# Substitutions in a nanobody against a Vulcanisaeta glutaredoxin

The nanobody covered a surface built mostly from loops on its target, a glutaredoxin from an unclassified Vulcanisaeta. Aromatic and aliphatic side chains lay there among several charged ones.

Target sequence: MIRKVIVITKDWDYLRSDLELLCERLIKSNVECEMRDLDDTESRQLVIRYGIENGIVRIPQIYVIKDGNIKRMHYEITKDVRLNVDSLIINIMNEVCSRE

Starting nanobody: EVQLVESGGGLVQPGGSLRLSCAASGVTRGTYIMGWFRQAPGKGREFVATHFYYDYVGRTNYADSVKGRFTISRDNAGNSVYLQMNSLRAEDTAVYYCLFARLDYRGYTVGPEYWGQGTQVTVSS

The two are predicted to dock like this:
């Protein structure tokens, strides 16, 4: 069973430290997590298929890949302009641990 | 087409200070970030500091390596940011780049980023 999280962003993303924390906590929970540059070929394939909203590409983008199935995760940015890492981890773990 | 012009780099002894400036032109209304990154020879680009313009509150973030020594600020009227660098060390030697990127109303980063040409900071005894 393959469970992986892909984080697509740029090295200058102001949320980068929060995204690194997200990956660290996922890895501690035995979920692979990889950060990729938006311009990488694999990143473009995900973005083209799932990551364009009304003609606009936003970053960061977060994907859960489970046994070939891909789901783009949505998240909130807090009033302090940080990624809501706690909420996102809960949602990711629910997706990764689902029985399908 | 945002254009960024950096200035204020130079040669300074350890323990010294420099103030970098970045003037942005071509900026329309909206929410955006401006910040500073640096690149030493043979190394990747490293985050230094950002200033966030959202909901009338300026928010700053700093790399751990510069906290307490560097201060980012902006002018109220324009699209200029400043980096006050105090207690400089040899490891602060790098080309410093200004960054501009737009945010949407939720704080997501959208559109292309813009970089200045860089200004050299050299800390040498």
């Amino acid at each position: 069973m393959i469970r992986k999280v892909i984080v697509i962003t740029k090295d200058w993303d102001y949320l980068r430290s929060d995204l690194e924390l997200l990956c660290e906590r996922l890895i501690k929970s035995n979920v692979e997590c990889e950060m990729r540059d938006l311009d990488d070929t694999e990143s473009r394939q995900l973005v083209i298929r799932y990551g364009i909203e009304n003609g606009i590409v936003r970053i960061p983008q977060i994907y859960v890949i489970k046994d070939g199935n891909i789901k783009r995760m949505h998240y909130e940015i807090t009033k302090d302009v940080r990624l809501n890492v706690d909420s996102l981890i809960i949602n990711i773990m629910n997706e990764v641990c689902s029985r399908e | 087409e945002v254009q960024l012009v950096e200035s204020g780099g130079g040669l300074v002894q350890p323990g010294g200070s420099l103030r970098l400036s970045c003037a942005a032109s071509g900026v329309t209304r909206g929410t955006y970030i401006m910040g500073w990154f640096r690149q030493a020879p043979g190394k990747g680009r490293e985050f230094v500091a950002t200033h966030f313009y959202y909901d009338y509150v300026g928010r700053t973030n700093y790399a751990d390596s510069v906290k307490g020594r560097f201060t980012i600020s902006r002018d109220n009227a324009g699209n200029s940011v400043y980096l006050q660098m105090n207690s400089l060390r040899a490891e602060d030697t790098a080309v410093y780049y200004c960054l501009f990127a737009r945010l949407d109303y939720r704080g997501y980063t959208v559109g292309p980023e813009y970089w200045g040409q860089g200004t050299q900071v050299t800390v040498s005894s």

Residues are numbered sequentially along each chain, without an antibody numbering scheme. All structures and changes in binding were predicted by computation, and none was measured.

At the start, the target's Trp12 was surrounded by the binder's Phe37, Leu99, Ala101, Thr109, Glu113 and Trp115, and its Tyr14 lay against the binder's Ile33 and Leu103. CDR3 also formed a salt bridge to target Arg58, while CDR2 covered target Val81.

## Y108S/G111W

Y108S/G111W, both in CDR3, gave a far better predicted binder than the starting nanobody. Gly111 had only grazed target Val57, whereas Trp111 packed against target Leu38 and Val57 and made a backbone hydrogen bond with the latter. Ser108 gave up the tyrosine's packing against target Tyr75 and Ile77, but still touched Arg58 and hydrogen-bonded to Tyr75. Newly buried hydrophobic surface may explain the gain, although the substitutions were not separated. This became the working design.

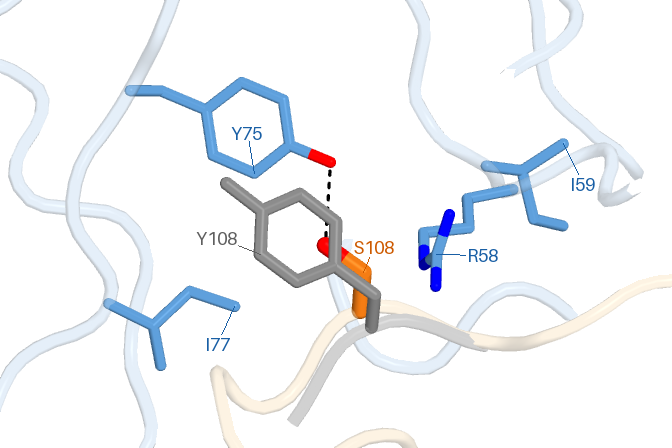
Y108S, with the old side chain in gray, the new one in orange, and target Arg58, Ile59, Tyr75 and Ile77 in blue. Here and below, any dashes link polar atoms that lie close in one sampled model; a bond that most other predictions lack is treated as absent in the text.

## Y56G/Y105R/G107F/T109A

The design with Y56G/Y105R/G107F/T109A ranked higher than the working design. Phe107 kept a backbone hydrogen bond to target Tyr14 and added packing against Ile77 and Val81, nonpolar partners suited to a phenyl ring. Ala109 preserved the threonine's contacts with target Trp12 and Ile59, and binder positions 56 and 105 had no steady contact before or after. Elsewhere, binder Arg59 gained polar bonds to target Ser17 and Asp18, and binder Asn61 to the backbone of Tyr14. All four substitutions were carried forward.

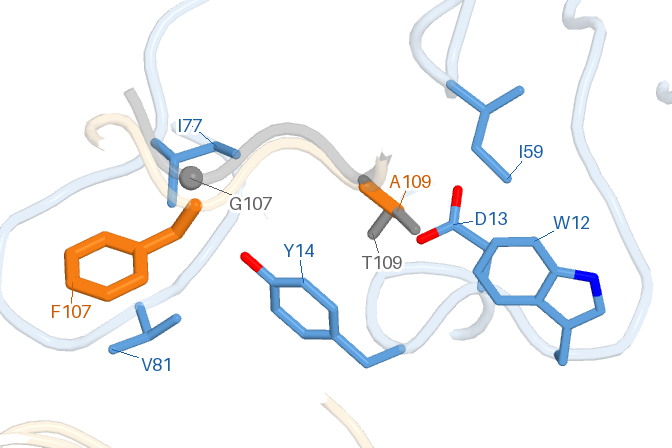
T109A and G107F with target Trp12, Tyr14, Ile59, Ile77 and Val81.

## A101D/E113S

A101D/E113S ranked far lower and was discarded. Ala101 and Glu113 had both rested against target Trp12, the glutamate also hydrogen-bonding to it. The variant could not be placed reliably, so its contacts were unknown, but burying a carboxylate beside the indole ring or losing the hydrogen bond could have been costly.

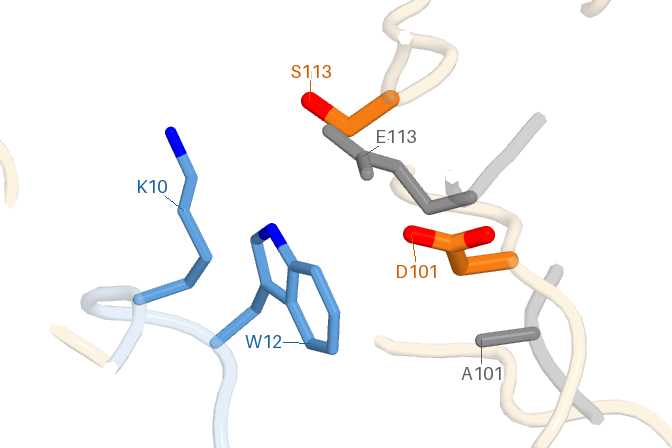
E113S and A101D beside target Lys10 and Trp12.

## V57W/F107T

With V57W/F107T, the nanobody was a much poorer predicted binder. The binder's Val57 and Phe107 had both covered target Val81, and neither replacement did. Thr107 hydrogen-bonded to target Tyr14 but no longer reached Ile77, and binder Asn61 and Ser108 lost their hydrogen bonds. Uncovering the hydrophobic patch probably outweighed the new polar contact, and the working design stayed as it was.

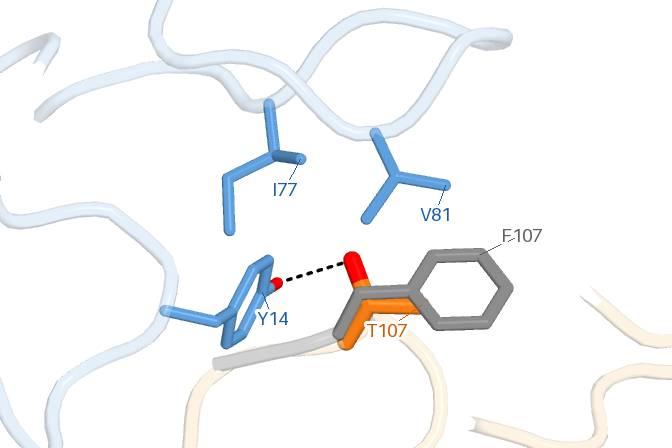
F107T near target Tyr14, Ile77 and Val81.

## F52H/E113R

F52H/E113R ranked far below the working design and was set aside. Phe52 in CDR2 had spanned target Tyr14 and Val81, while Glu113 had engaged target Trp12. Histidine is more polar than phenylalanine and arginine reverses the glutamate's charge, but no dependable complex emerged to show which mattered.

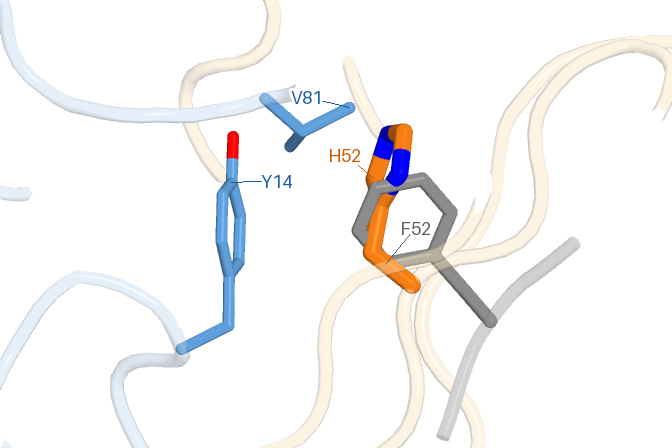
F52H with target Tyr14 and Val81.

## F52H/A109T

Pairing the substitutions as F52H/A109T also produced a far poorer predicted binder. His52 touched target Val81 but not Tyr14, and binder Arg59 and Asn61 lost their contacts with that tyrosine too. Thr109 made the same contacts as alanine, so looser packing around Tyr14 seemed the likelier cause. Neither substitution was kept.

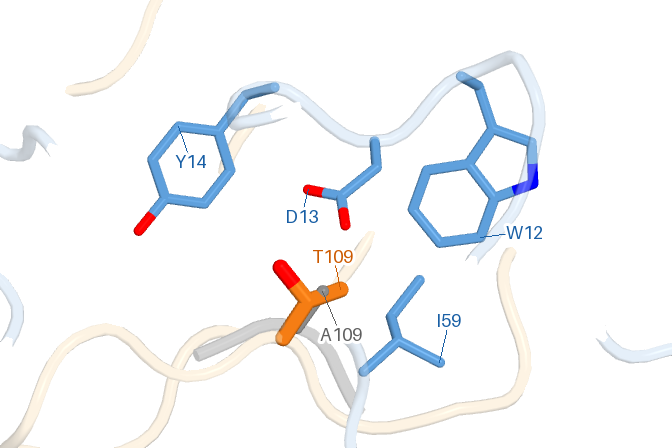
A109T among target Trp12, Asp13, Tyr14 and Ile59.

## D104T/F107V/S108T/E113R

The CDR3 design D104T/F107V/S108T/E113R ranked much lower and was dropped. It removed the carboxylate that had paired Asp104 with target Arg58, shrank the side chain facing target Ile77 and Val81, and altered the hydrogen-bond partners of target Tyr75 and Trp12. Its binding geometry was uncertain, and no single substitution could be blamed.

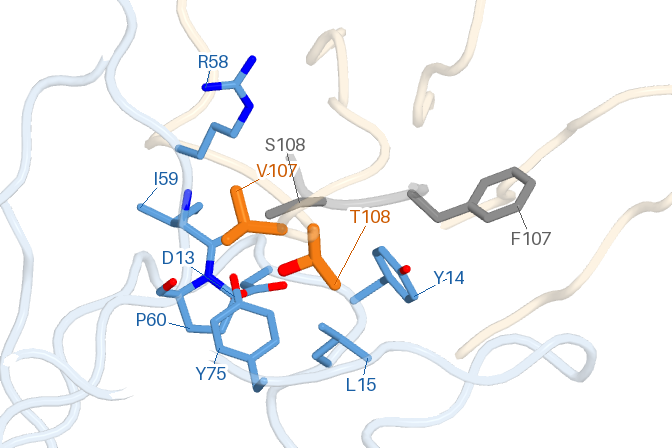
F107V and S108T, with the variant laid onto the earlier design's pose, near target Tyr14, Arg58, Ile59 and Tyr75.

## I33V/R106D

I33V/R106D yielded a poorer predicted binder and was not retained. Val33 in CDR1 still packed against target Tyr14, and Asp106, like the arginine, only brushed target Ile77. Binder Val57 and Asn61 lost their contacts, while binder Thr50 gained one with target Trp12. Contacts at the substituted positions did not explain the decline.

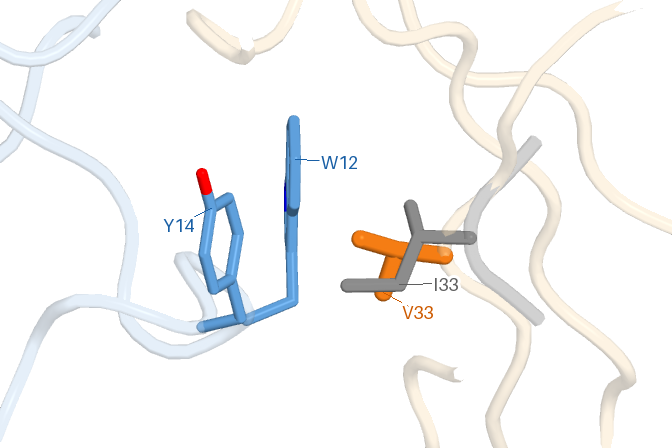
I33V beside target Trp12 and Tyr14.

## S108I/V110I

S108I/V110I ranked higher than the working design. Ile108 stayed against target Arg58 and exchanged the serine's hydrogen bond to Tyr75 for packing. Ile110 settled against target Ile56, which valine had scarcely reached. The added nonpolar contact apparently outweighed two other shifts: binder Phe107 left target Ile77, and binder Arg106 approached the like-charged target Arg58. Both substitutions entered the working design.

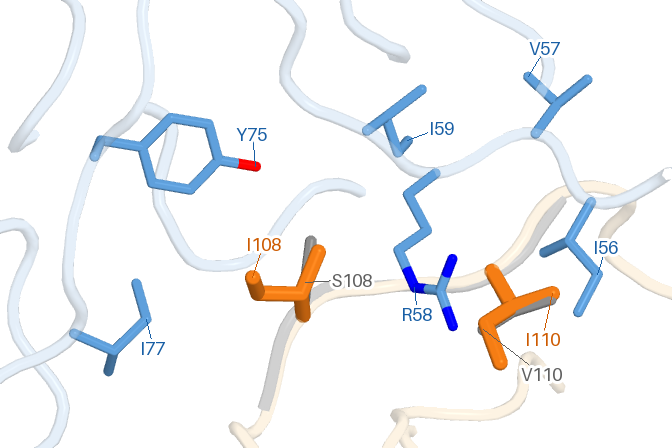
S108I and V110I with target Ile56, Val57, Arg58 and Tyr75.

## I33L/I110L

A far poorer predicted binder resulted from I33L/I110L, and both isoleucines stayed. Ile33 had contacted target Trp12 and Tyr14, and Ile110 target Ile56. Leucine matches isoleucine in size but branches differently, so shape may have mattered at either site, although the variant gave no trustworthy structure to confirm this.

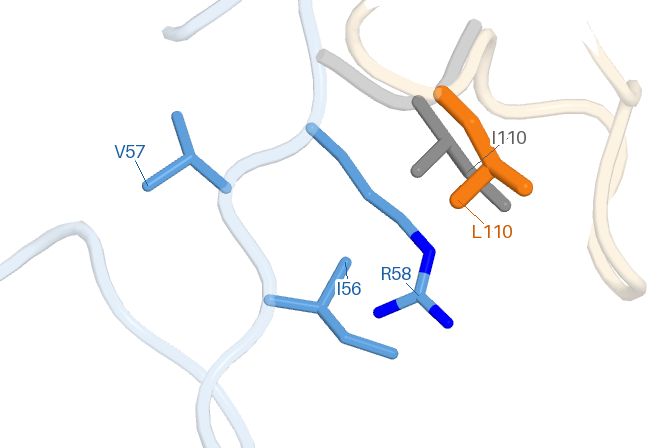
I110L next to target Ile56, Val57 and Arg58.

## I33V/I108V

I33V/I108V ranked about level with the working design and did not replace it. Val108 retained the packing against target Arg58 and Tyr75, suggesting that a smaller branched side chain sufficed there. Val33 lost steady contact with target Trp12 and Tyr14, at no evident cost in this pairing.

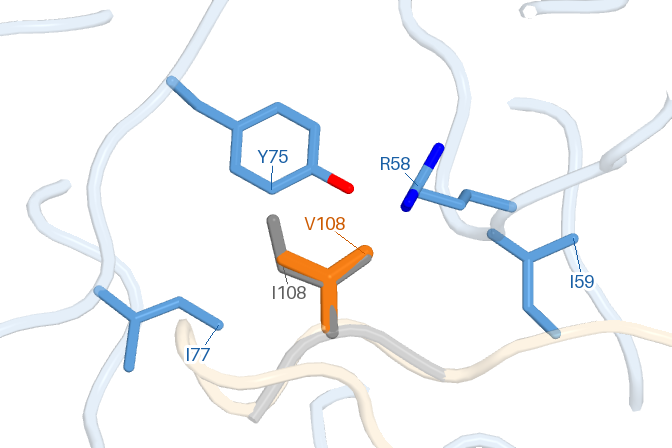
I108V with target Arg58, Ile59, Tyr75 and Ile77.

## G58W/E113F

The G58W/E113F design ranked far lower and was rejected. In the working design, Glu113 formed a salt bridge with target Lys10 and a hydrogen bond with Trp12. Phe113 lost both, though it packed against target Trp12, Leu38 and Ile59. Trp58 in CDR2 found no steady partner, and binder Leu103 and Trp111 lost packing with target Tyr14 and Leu38, respectively. Extra hydrophobic contact around Trp12 seemingly could not offset these losses, to which either substitution may have contributed.

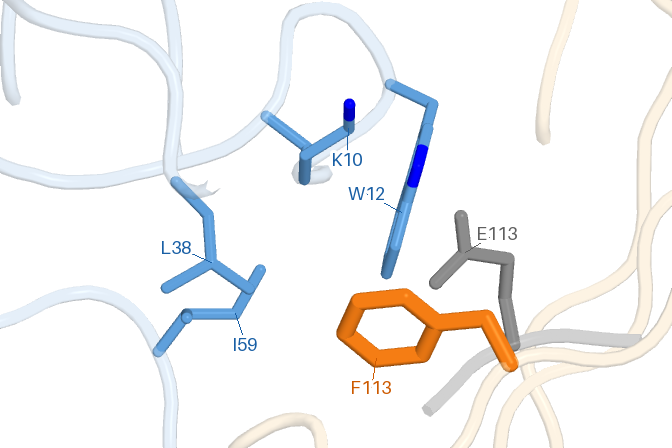
E113F among target Lys10, Trp12, Leu38 and Ile59.

## L99P/L103R

L99P/L103R made the nanobody a much poorer predicted binder, so the leucines remained. Leu99 had lain against target Trp12, and Leu103 against target Tyr14. Proline could have distorted the base of CDR3, and arginine brought charge to a nonpolar contact, but the variant's placement was too uncertain to test either idea.

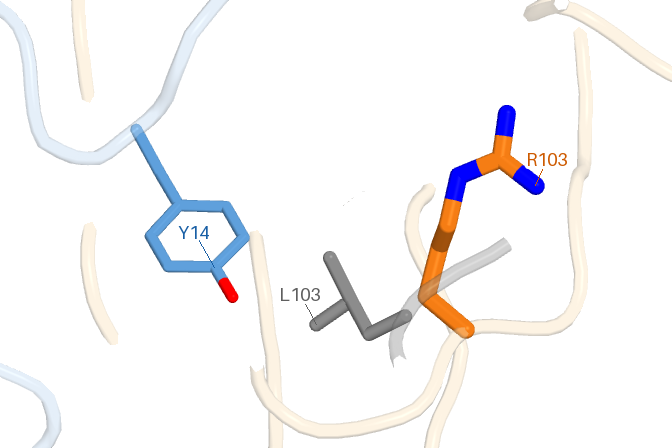
L103R beside target Tyr14.

## I33T/R106D

After I33T/R106D, the design ranked far lower and was not kept. Thr33 only skimmed target Trp12, where isoleucine had packed against both Trp12 and Tyr14. Asp106 removed the like-charge pairing with target Arg58 but formed no salt bridge. Since valine had shed the same aromatic contacts in a design that held its rank, threonine's polarity or the aspartate may have been responsible.

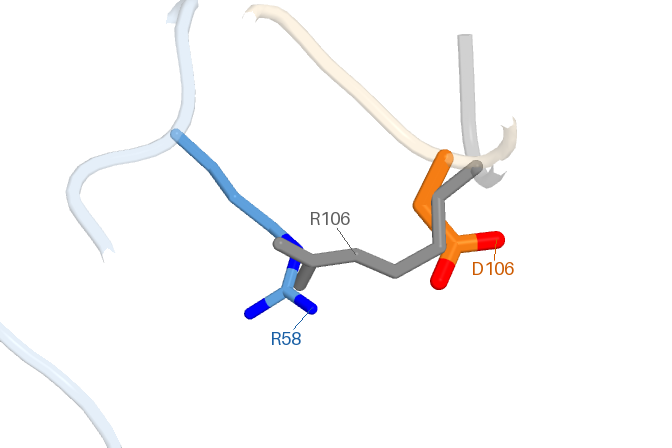
R106D near target Arg58, with the old binder laid onto the new pose.

## I33V/F52H/V57L/I108V

I33V/F52H/V57L/I108V was a far poorer predicted binder and went no further. The two new valines behaved as they had when tolerated together, which pointed to the CDR2 pair. His52 again lost target Tyr14, and Leu57 lost the valine's contact with target Val81. Binder Arg59 and Asn61 also let go of Tyr14, as in the earlier structure containing His52.

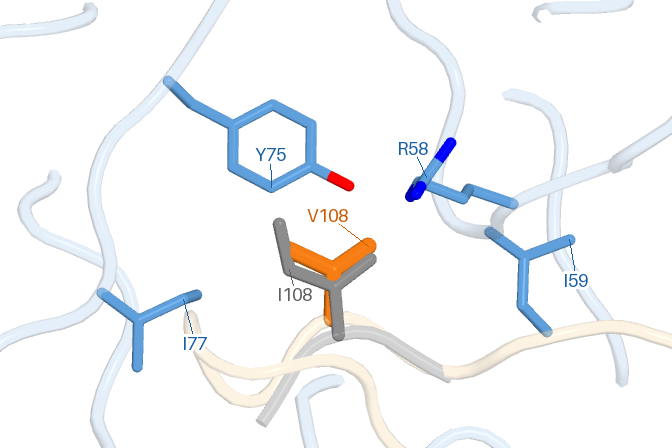
I108V near target Arg58, Ile59, Tyr75 and Ile77.

## L99M/F107V

L99M/F107V ranked much lower, leaving the working design unchanged. Leu99 had packed against target Trp12, and Phe107 against target Val81. Both replacements were nonpolar, so hydrophobicity alone appeared insufficient at one or both sites. The new contacts could not be modelled with confidence.

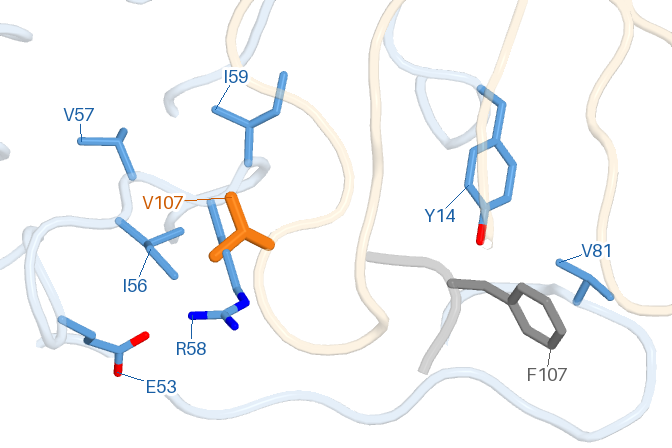
F107V, with the variant laid onto the earlier design's pose, shown with target Tyr14, Arg58, Ile59 and Val81.

## I33T/R59T

Introducing I33T/R59T gave a far poorer predicted binder, which was discarded. Arg59 in CDR2 had paired with target Asp18, hydrogen-bonded to Ser17 and the Val81 backbone, and packed against Tyr14 and Arg82. A short, neutral threonine could hardly span these partners. However, no reliable complex was obtained, and I33T had already appeared in a much lower-ranked design.

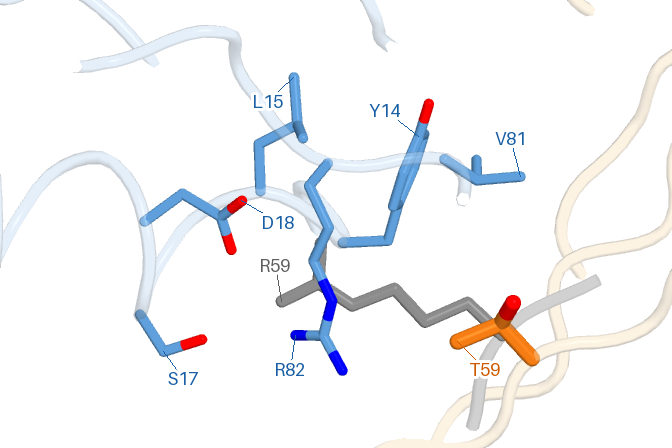
R59T, with the variant laid onto the earlier design's pose, near target Tyr14, Ser17, Asp18, Val81 and Arg82.

## T31V/G56Y/F107G/W111G

T31V/G56Y/F107G/W111G ranked far below the working design and was not adopted. The nanobody shifted on the target, and Gly107 kept neither of the phenylalanine's contacts with target Tyr14 and Val81. Gly111 retained the backbone hydrogen bond to target Val57 but lost the packing against it and Leu38. Binder positions 31 and 56 still made no steady contact, so removal of the two aromatic side chains was the likelier cause.

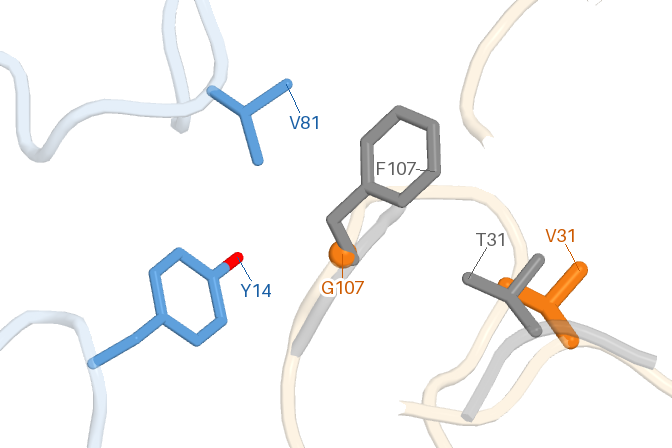
F107G and T31V, shown with target Tyr14 and Val81.

## F52I/G58S/L103F/D104E

The combination F52I/G58S/L103F/D104E was a much poorer predicted binder and was set aside. Phe52 and Leu103 had both contacted target Tyr14, Gly58 had grazed target Val81, and Asp104 had paired with target Arg58. The substitutions largely preserved chemical character while changing size, which suggested a steric problem, but no credible structure was available to locate it.

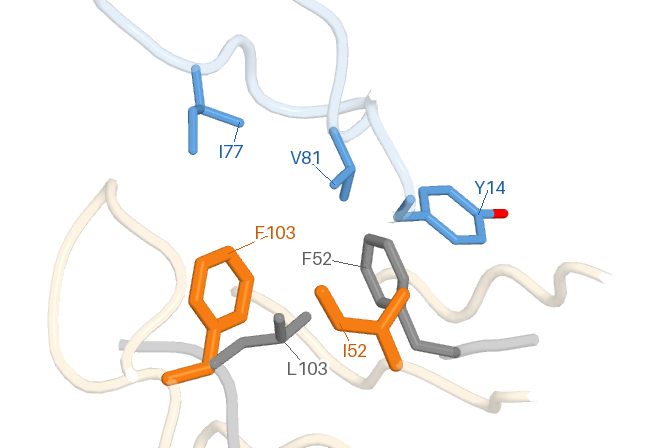
F52I and L103F with target Tyr14, Ile77 and Val81.

## Y56G/Y105R/G107F/Y108I/T109A/V110I/G111W

The best design overall carried these seven substitutions relative to the start. It was a far better predicted binder than the starting nanobody, and its interface was modelled with confidence.

Final nanobody: EVQLVESGGGLVQPGGSLRLSCAASGVTRGTYIMGWFRQAPGKGREFVATHFYYDGVGRTNYADSVKGRFTISRDNAGNSVYLQMNSLRAEDTAVYYCLFARLDRRFIAIWPEYWGQGTQVTVSS

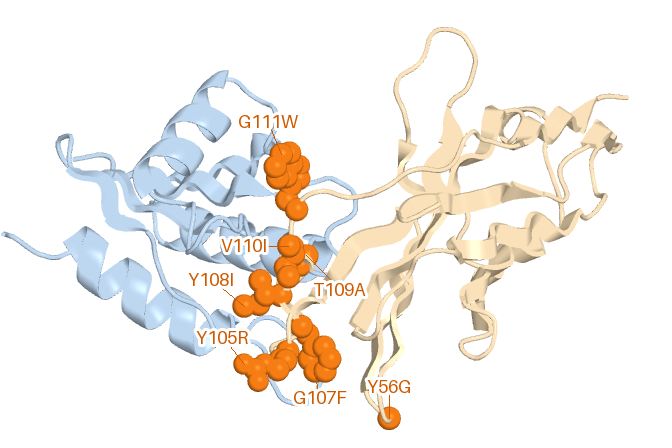
The whole final complex, with the target in pale blue, the binder in pale orange and side chains that differ from the start as orange spheres.

## What the predictions favored

The predictions favored close nonpolar packing around the target's Trp12 and Tyr14. The binder supplied Phe37, Leu99, Ala101 and Ala109 for the first, Phe52 and Leu103 for the second, and Ile33 for both. Higher-ranked designs extended this core through CDR3, with aromatic Trp111 on target Leu38 and Val57, Phe107 on target Val81, and Ile110 on target Ile56. Either isoleucine or valine served at binder position 108, against target Arg58 and Tyr75.

Three charged binder residues met complementary partners: Arg59 with target Asp18, Asp104 with target Arg58, and Glu113 with target Lys10. The backbone at binder positions 109 and 111 also hydrogen-bonded to target Ile59 and Val57.

Because substitutions came in groups, advice on single positions remains an inference. The predictions disfavored designs that removed those three charges, shrank Phe107 or Trp111, replaced Phe52, enlarged binder Val57, or put polar side chains at binder positions 33, 101 or 103. Even conservative exchanges often ranked far lower, suggesting that this surface calls for side chains matched in shape as well as chemistry.